Binder variants against a Streptococcus equi phage protein

A leucine followed by three arginines and a lysine marks the site on the target, a phage protein from Streptococcus equi. All structures and binding outcomes here are computed, with no affinity measurements behind them.

Target: MNKVFVVYNGSSYSRHMSTDGGEYVYSTDPTVLGQGFEIEGDGLNQTYRKLILNDDIEAIYSIRDTVLFEGREFDIVKSSDDNFDQPDSYVCIYTDDVDLLKEHQLWEDAEVMETQYGHLWYMSAKIPVEKVTILRRRKYIDI

Starting minibinder: RRYYPFWFRHSGDDYVLVRDPDGRYALFDLDDGDPVLVPDDFDNETLRQLLEIFEDEFDEFDR

The two are predicted to dock like this:
């Protein structure tokens, strides 16, 4: 997971940029409609949102997950889910170390993510979460 | 004095690594929310790597 949350009215909500400059909290739970949330979108797989005042924000925090793999810490560029609690849960690491990827059979399905100055960075093949250690850091952000 | 807990998941289990005021480390399994000292047969190489990361992070937060 690499996400920012807003604590509002005792609950945590995902934080998203708004194009109108307003501060919104978002939910996928339809029960929030009784709490002053409104529908966003066309009624299929809906998201609900509420415009809030900055003074009503109780806290802002981030959750950032990283992977310890082969004694090194890597960023996650793709994952199966946020909680890694499924039998087939996986992560894909971000690295420029092609030899590491080849050594662990992660190279064949690797994808180029970025090029800078002729230097390539890759998303690894899927790594089952049981083969890595996941470090989770929570950091509160000054408002 | 308080220490920042270091959360990690290893082999499907959740843990917290904590440093006491005397500089010793304790590793707790968070299964069912009960802290349990992890047996001494925990993966030694993984623990060594985690301690290196935690020491760097701890020094940053202990200022």
């Amino acid at each position: 997971m690499n996400k920012v949350f807003v604590v509002y009215n005792g609950s945590s909500y995902s934080r998203h940029m708004s194009t109108d400059g307003g501060e919104y909290v978002y939910s996928t739970d339809p029960t929030v409609l009784g709490q002053g949330f409104e529908i966003e979108g066309d009624g299929l797989n809906q998201t609900y949102r509420k415009l809030i005042l900055n003074d009503d924000i109780e806290a802002i925090y981030s959750i950032r997950d990283t992977v310890l793999f082969e004694g090194r810490e890597f960023d996650i560029v793709k994952s199966s889910d946020d909680n890694f609690d499924q039998p087939d849960s996986y992560v894909c690491i971000y690295t420029d170390d092609v030899d590491l990827l080849k050594e662990h059979q992660l190279w064949e399905d690797a994808e180029v993510m970025e090029t800078q100055y002729g230097h390539l960075w890759y998303m690894s093949a899927k790594i089952p979460v049981e083969k890595v250690t996941i470090l989770r850091r929570r950091k509160y952000i000054d408002i | 004095r308080r220490y920042y807990p270091f959360w990690f998941r290893h082999s499907g289990d959740d843990y917290v690594l904590v440093r006491d005021p005397d500089g010793r480390y304790a590793l707790f399994d968070l299964d069912d929310g009960d802290p349990v000292l992890v047996p001494d047969d925990f993966d030694n190489e993984t623990l060594r790597q985690l301690l290196e990361i935690f020491e760097d992070e701890f020094d940053e937060f202990d200022r």

The binder's first strand pairs with target Ile134 and Arg136, while its helix rests on target Leu68, Leu135 and Arg137. Every swap is made in the reference, the best binder so far.

The first variant swaps isoleucine 53 to threonine and glutamate 57 to arginine. The isoleucine touches target Leu135, and the glutamate salt-bridges target Arg137. Predicted binding is far worse, with no reliable pose. Lost hydrophobic packing and charge repulsion may both contribute.

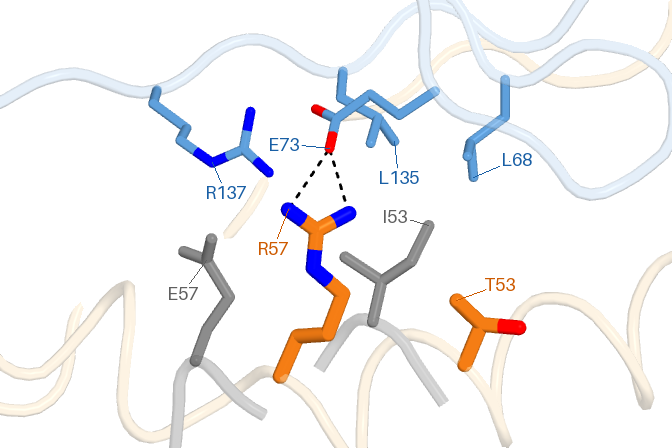
Isoleucine 53 to threonine and glutamate 57 to arginine (old gray, new orange), with target Leu68, Glu73, Leu135 and Arg137 (blue). Each close-up shows one of several predicted models, with close polar atoms joined by dashes; the discussion ignores those that don't recur across predictions.

Next come tryptophan 7 to phenylalanine and arginine 9 to glutamate. Their backbones pair with target Arg136 and Ile134, respectively, and the arginine hydrogen-bonds to the backbone of target Asn83 and Phe84. The modelled interface deteriorates and the pose becomes uncertain, perhaps because glutamate cannot donate arginine's hydrogen bonds.

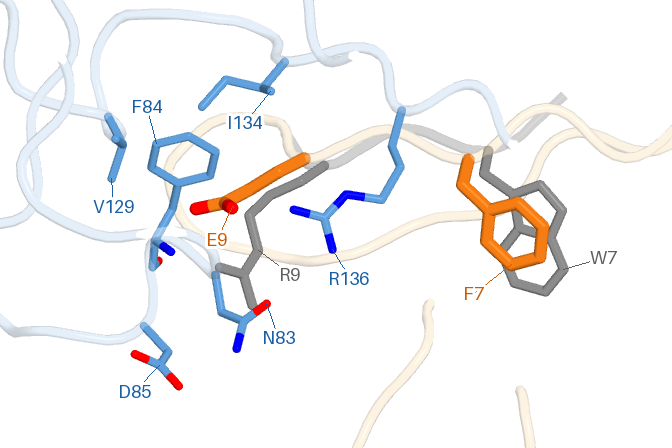
Tryptophan 7 to phenylalanine and arginine 9 to glutamate, near target Phe84, Ile134 and Arg136.

Arginine 9 to asparagine and isoleucine 53 to lysine alter residues touching target Phe84 and Leu135. This variant is predicted to bind worse and cannot be placed reliably. Asparagine may be too short, and lysine brings charge to a hydrophobic contact.

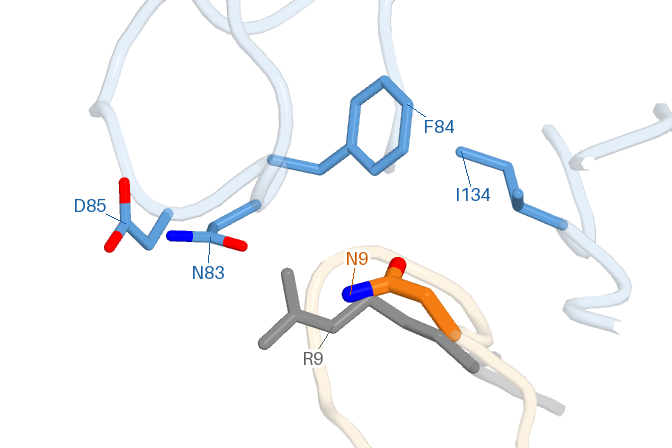
Arginine 9 to asparagine, near target Asn83, Phe84 and Ile134.

Tyrosine 3 to arginine, proline 5 to glutamate, tryptophan 7 to phenylalanine and aspartate 41 to alanine come together. Only the tryptophan has a steady contact, its backbone bond to target Arg136. The modelled interface improves, and this becomes the reference. Binder Arg3 and Glu5 extend the backbone pairing to target Tyr140 and Arg138, with the glutamate also salt-bridging the latter. Binder Phe7 lies against target Arg136 and Arg138, while the alanine makes no lasting contact. Removing proline, which lacks a backbone NH, plausibly helps the pairing, though no swap is isolated.

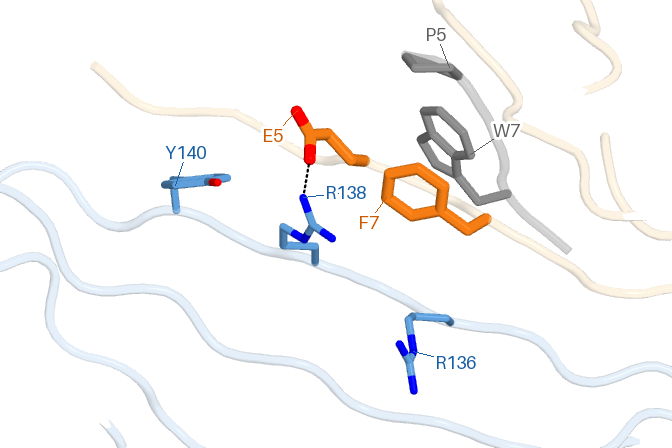
Proline 5 to glutamate and tryptophan 7 to phenylalanine, near target Arg136, Arg138 and Tyr140.

Arginine 3 to leucine, glutamate 5 to serine, phenylalanine 8 to asparagine and glutamate 57 to aspartate change the partners of target Tyr140, Arg138, Leu135 and Arg137, respectively. The modelled interface deteriorates sharply, leaving no dependable pose. Losing the salt bridge at position 5 and the nonpolar surface at 8 could explain it.

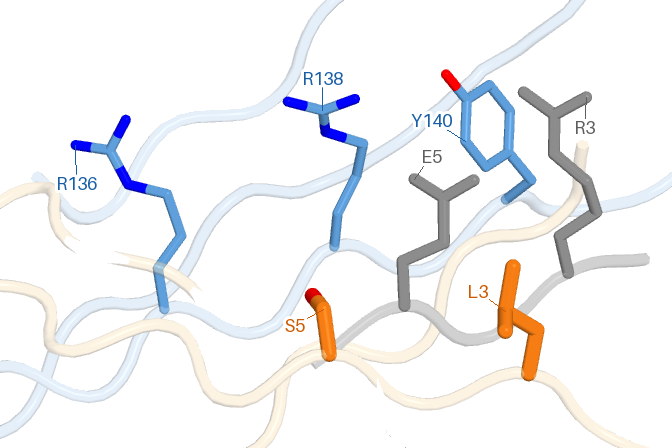
Arginine 3 to leucine and glutamate 5 to serine, overlaid on the reference pose near target Arg136, Arg138 and Tyr140.

Another variant swaps arginine 3 to glutamine, glutamate 5 to isoleucine, phenylalanine 8 to isoleucine and arginine 9 to tyrosine. The originals meet target Tyr140, Arg138, Leu135 and Phe84. It is predicted to bind far worse, with no clear placement, possibly because several polar contacts go at once.

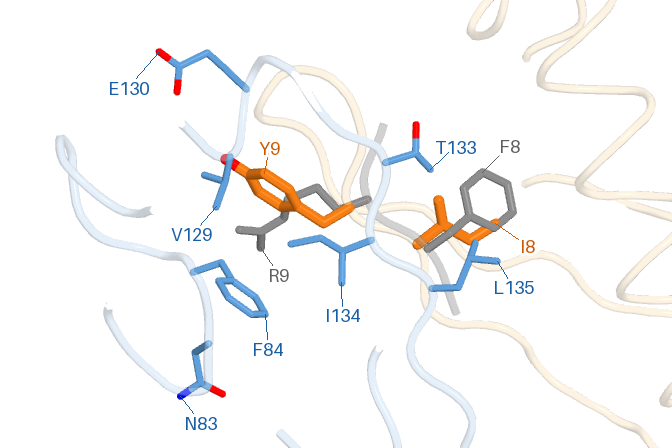
Phenylalanine 8 to isoleucine and arginine 9 to tyrosine, near target Phe84, Thr133 and Leu135.

Glutamine 49 to alanine accompanies phenylalanine 61 to tyrosine. The glutamine touches target Leu68 and hydrogen-bonds to the backbone of target Gly71; the phenylalanine meets target Lys139. Predicted binding is much worse, and the pose is unresolved. Alanine may leave its patch uncovered, but the tyrosine could also matter.

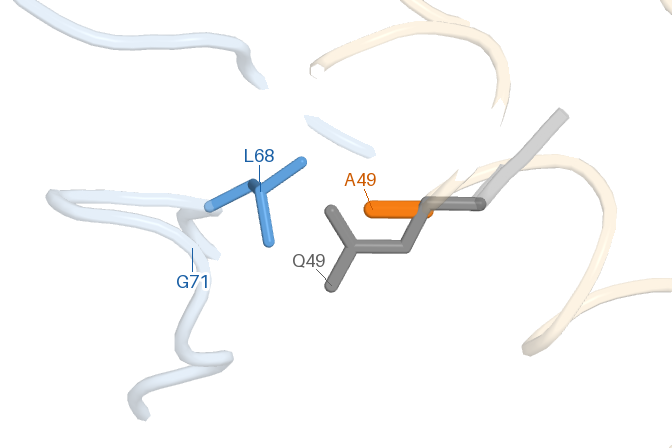
Glutamine 49 to alanine, near target Leu68 and Gly71.

Phenylalanine 8 to valine joins glutamate 57 to aspartate. The ring touches target Thr133 and Leu135, while the glutamate bridges to target Arg137 but sits near target Glu73. The variant is predicted to bind better, and both swaps stay. Binder Val8 and Ile53 touch target Leu135. The shorter acid keeps its salt bridge and may ease repulsion from target Glu73, while valine generally suits strands.

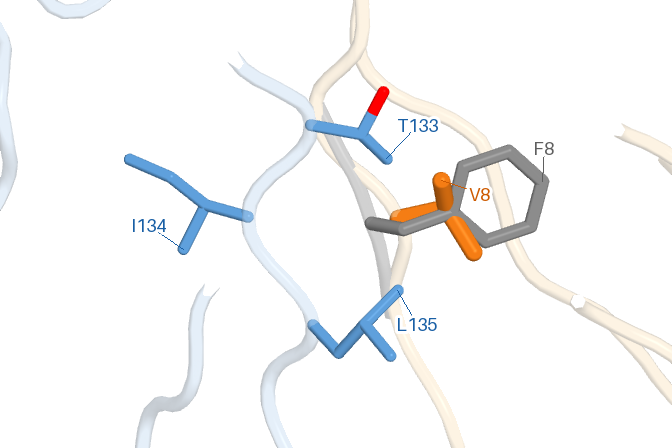
Phenylalanine 8 to valine, near target Thr133, Ile134 and Leu135.

The next swaps are aspartate 13 to arginine, glutamine 49 to leucine, isoleucine 53 to valine and aspartate 56 to arginine. The glutamine touches target Gly71 and the isoleucine target Leu135; neither aspartate has a steady partner. The modelled interface improves, giving a new reference. Binder Leu49 covers target Leu68, Gly71 and Arg72, and the valine meets target Glu73 and Leu135. Binder Arg56 salt-bridges target Glu73, despite lying near target Arg137, while position 13 still has no partner. Broader packing and the new charge pair are likely contributors.

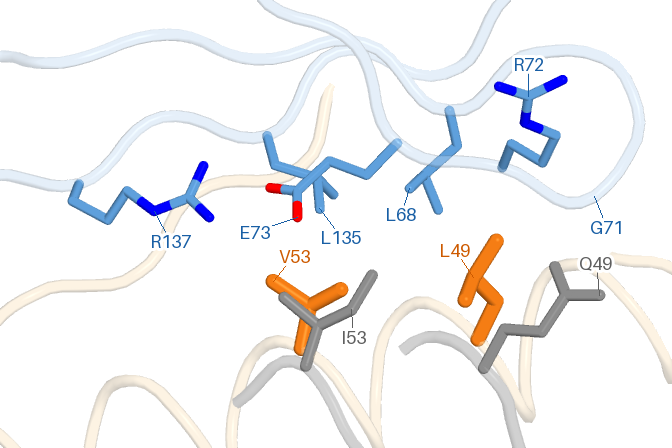
Glutamine 49 to leucine and isoleucine 53 to valine, near target Leu68, Gly71, Glu73 and Leu135.

Phenylalanine 7 to leucine comes with glutamate 45 to methionine. The ring rests on target Arg136 and Arg138; the glutamate grazes target Gly71. Binding is predicted to be worse. Methionine reaches target Glu70 and Gly71, but leucine loses target Arg138, suggesting that a ring spans the arginines better.

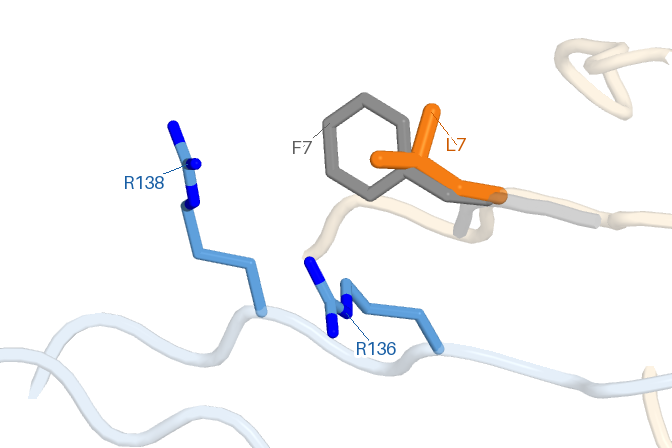
Phenylalanine 7 to leucine, near target Arg136 and Arg138.

Arginine 2 to lysine and tyrosine 4 to phenylalanine follow. The arginine brushes target Tyr140 and Asp142, and the tyrosine lies on target Arg137 and Lys139. The modelled interface improves, and both swaps carry forward. Phenylalanine keeps the packing, so the hydroxyl seems dispensable, and a new hydrogen bond from the backbone of binder Lys2 to target Asp142 may help.

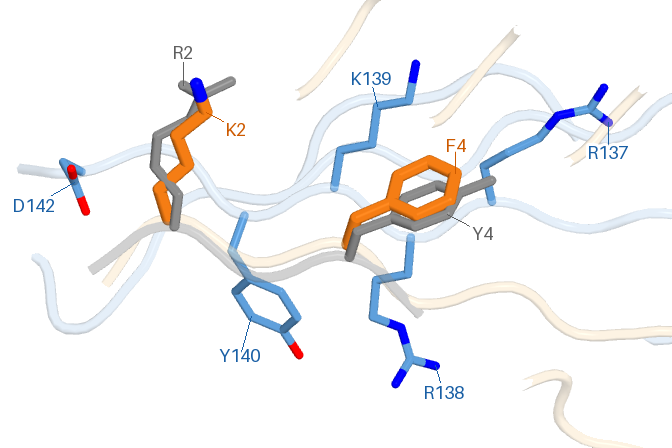
Arginine 2 to lysine and tyrosine 4 to phenylalanine, near target Arg137, Lys139 and Asp142.

Phenylalanine 7 to alanine and leucine 49 to glutamate replace the ring on target Arg136 and Arg138 and the cover over target Leu68, Gly71 and Arg72. The modelled interface deteriorates greatly. Alanine keeps only the backbone pairing, the new glutamate bonds to target Gly71 but loses target Arg72, and binder Glu5 loses its salt bridge. Reduced packing is a likely cause.

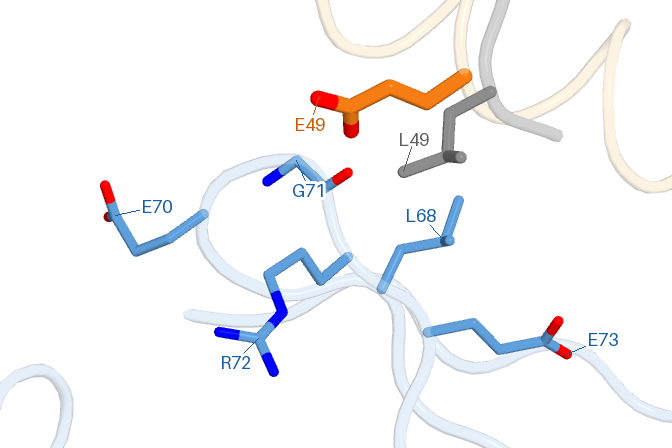
Leucine 49 to glutamate, near target Leu68, Glu70, Gly71 and Glu73.

Proline 35 to alanine and asparagine 44 to proline involve residues without steady target contacts. Predicted binding is about the same, so the reference stands. Neither replacement engages the target, which probably explains the tolerance.

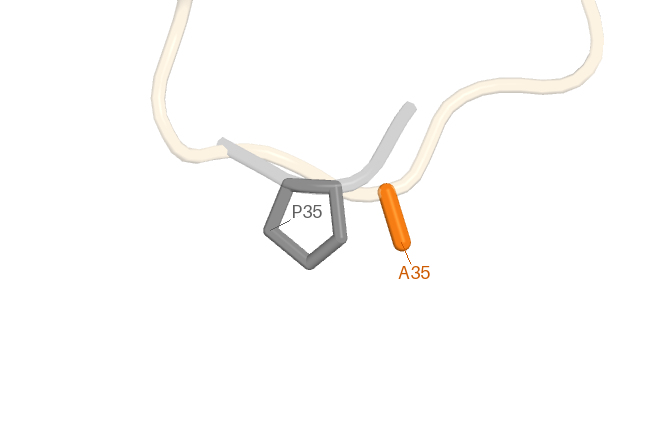
Proline 35 to alanine, with no target residue close enough to draw.

Valine 38 to methionine changes a loop residue off the interface, and leucine 50 to isoleucine one touching target Leu135. The modelled interface holds roughly level, and neither swap is kept. Isoleucine only skims target Leu68, Thr133 and Leu135, suggesting some latitude here.

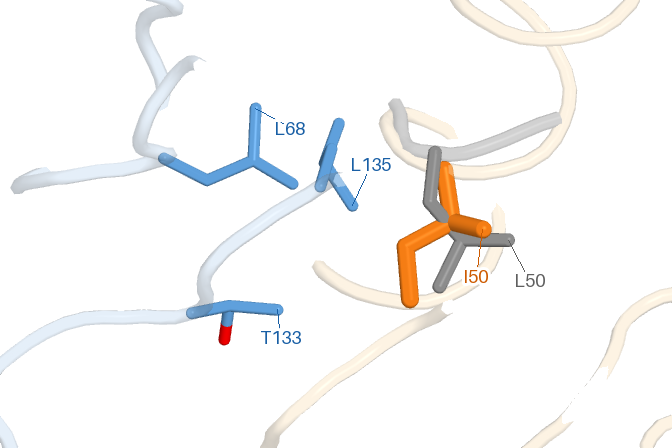
Leucine 50 to isoleucine, near target Leu68, Thr133 and Leu135.

Leucine 49 to aspartate and aspartate 57 to glutamine alter the packing around target Leu68 and the salt bridge to target Arg137. The variant is predicted to bind far worse and lacks a trustworthy pose. Charge on a nonpolar patch and a missing ion pair may share the blame.

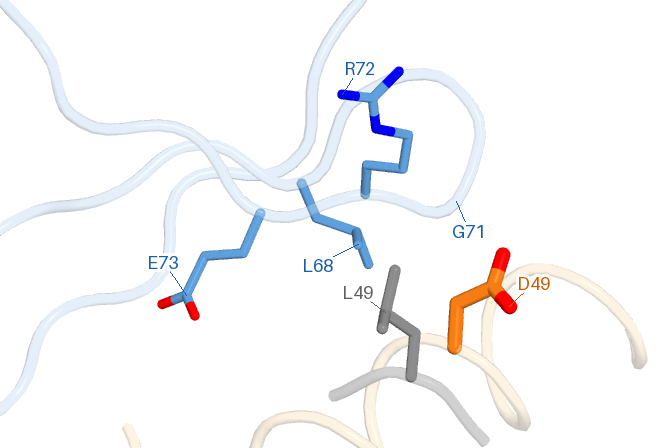
Leucine 49 to aspartate, near target Leu68, Gly71, Arg72 and Glu73.

Serine 11 to glycine, at a loop position with no steady contact, is paired with leucine 50 to isoleucine, beside target Leu135. Predicted binding hardly changes, and the reference stays. Isoleucine again makes only glancing contact, apparently at little cost.

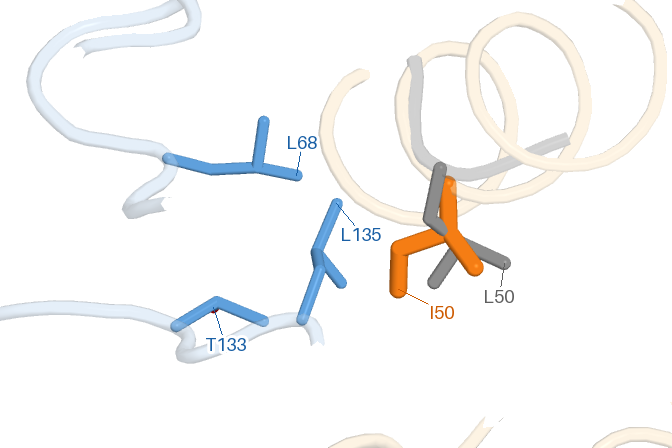
Leucine 50 to isoleucine, beside target Leu68, Thr133 and Leu135.

Arginine 1 to tyrosine, lysine 2 to asparagine, glutamate 5 to glycine and leucine 49 to tryptophan are combined. The arginine grazes target Tyr140 and Asp142; the others engage target Asp142, Arg138 and the Leu68 patch, respectively. The modelled interface deteriorates severely. Binder positions 1, 2 and 5 have no steady contacts, and positions 3 and 4 lose packing. Tryptophan meets target Glu70 and Gly71 but misses Leu68. Flexible glycine may let the strand fray.

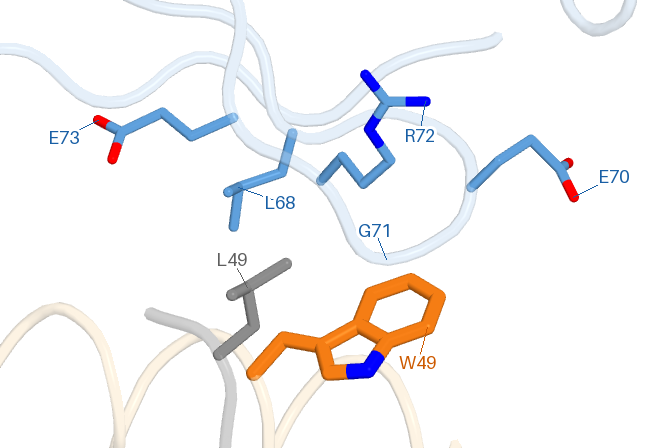
Leucine 49 to tryptophan, near target Leu68, Glu70 and Gly71.

The best design is the reference that introduces binder Lys2 and Phe4. It is predicted to bind far better than the start, with a confidently modelled interface. It also carries Arg3, Glu5, Phe7, Val8, Arg13, Ala41, Leu49, Val53, Arg56 and Asp57.

Final sequence: RKRFEFFVRHSGRDYVLVRDPDGRYALFDLDDGDPVLVPDAFDNETLRLLLEVFERDFDEFDR

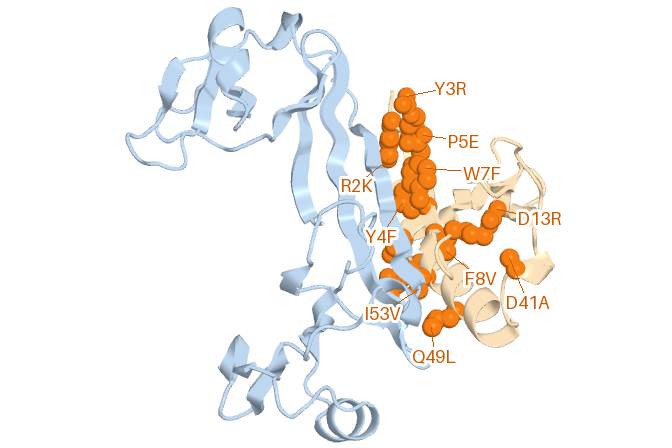
The final complex, target pale blue and binder pale orange, with side chains that differ from the start as orange spheres.

The predictions favor a binder strand paired along target Ile134 to Tyr140, though side-chain preferences are inferred from combined swaps. That strand carries arginine at 3 against target Tyr140, glutamate at 5 for target Arg138, and arginine at 9 reaching the backbone of target Phe84. Phenylalanines at 4, 6 and 7 lie against the target's basic side chains, and valine at 8 meets target Leu135.

On the binder helix, they favor leucine at 49 over target Leu68, aliphatic residues at 50 and 53 around target Leu135, arginine at 56 for target Glu73, and aspartate at 57 for target Arg137. They argue against proline or glycine at 5, a nonaromatic residue at 7, an acidic, tiny or very bulky residue at 49, a polar residue at 53, and giving up the charges at 5, 9 or 57.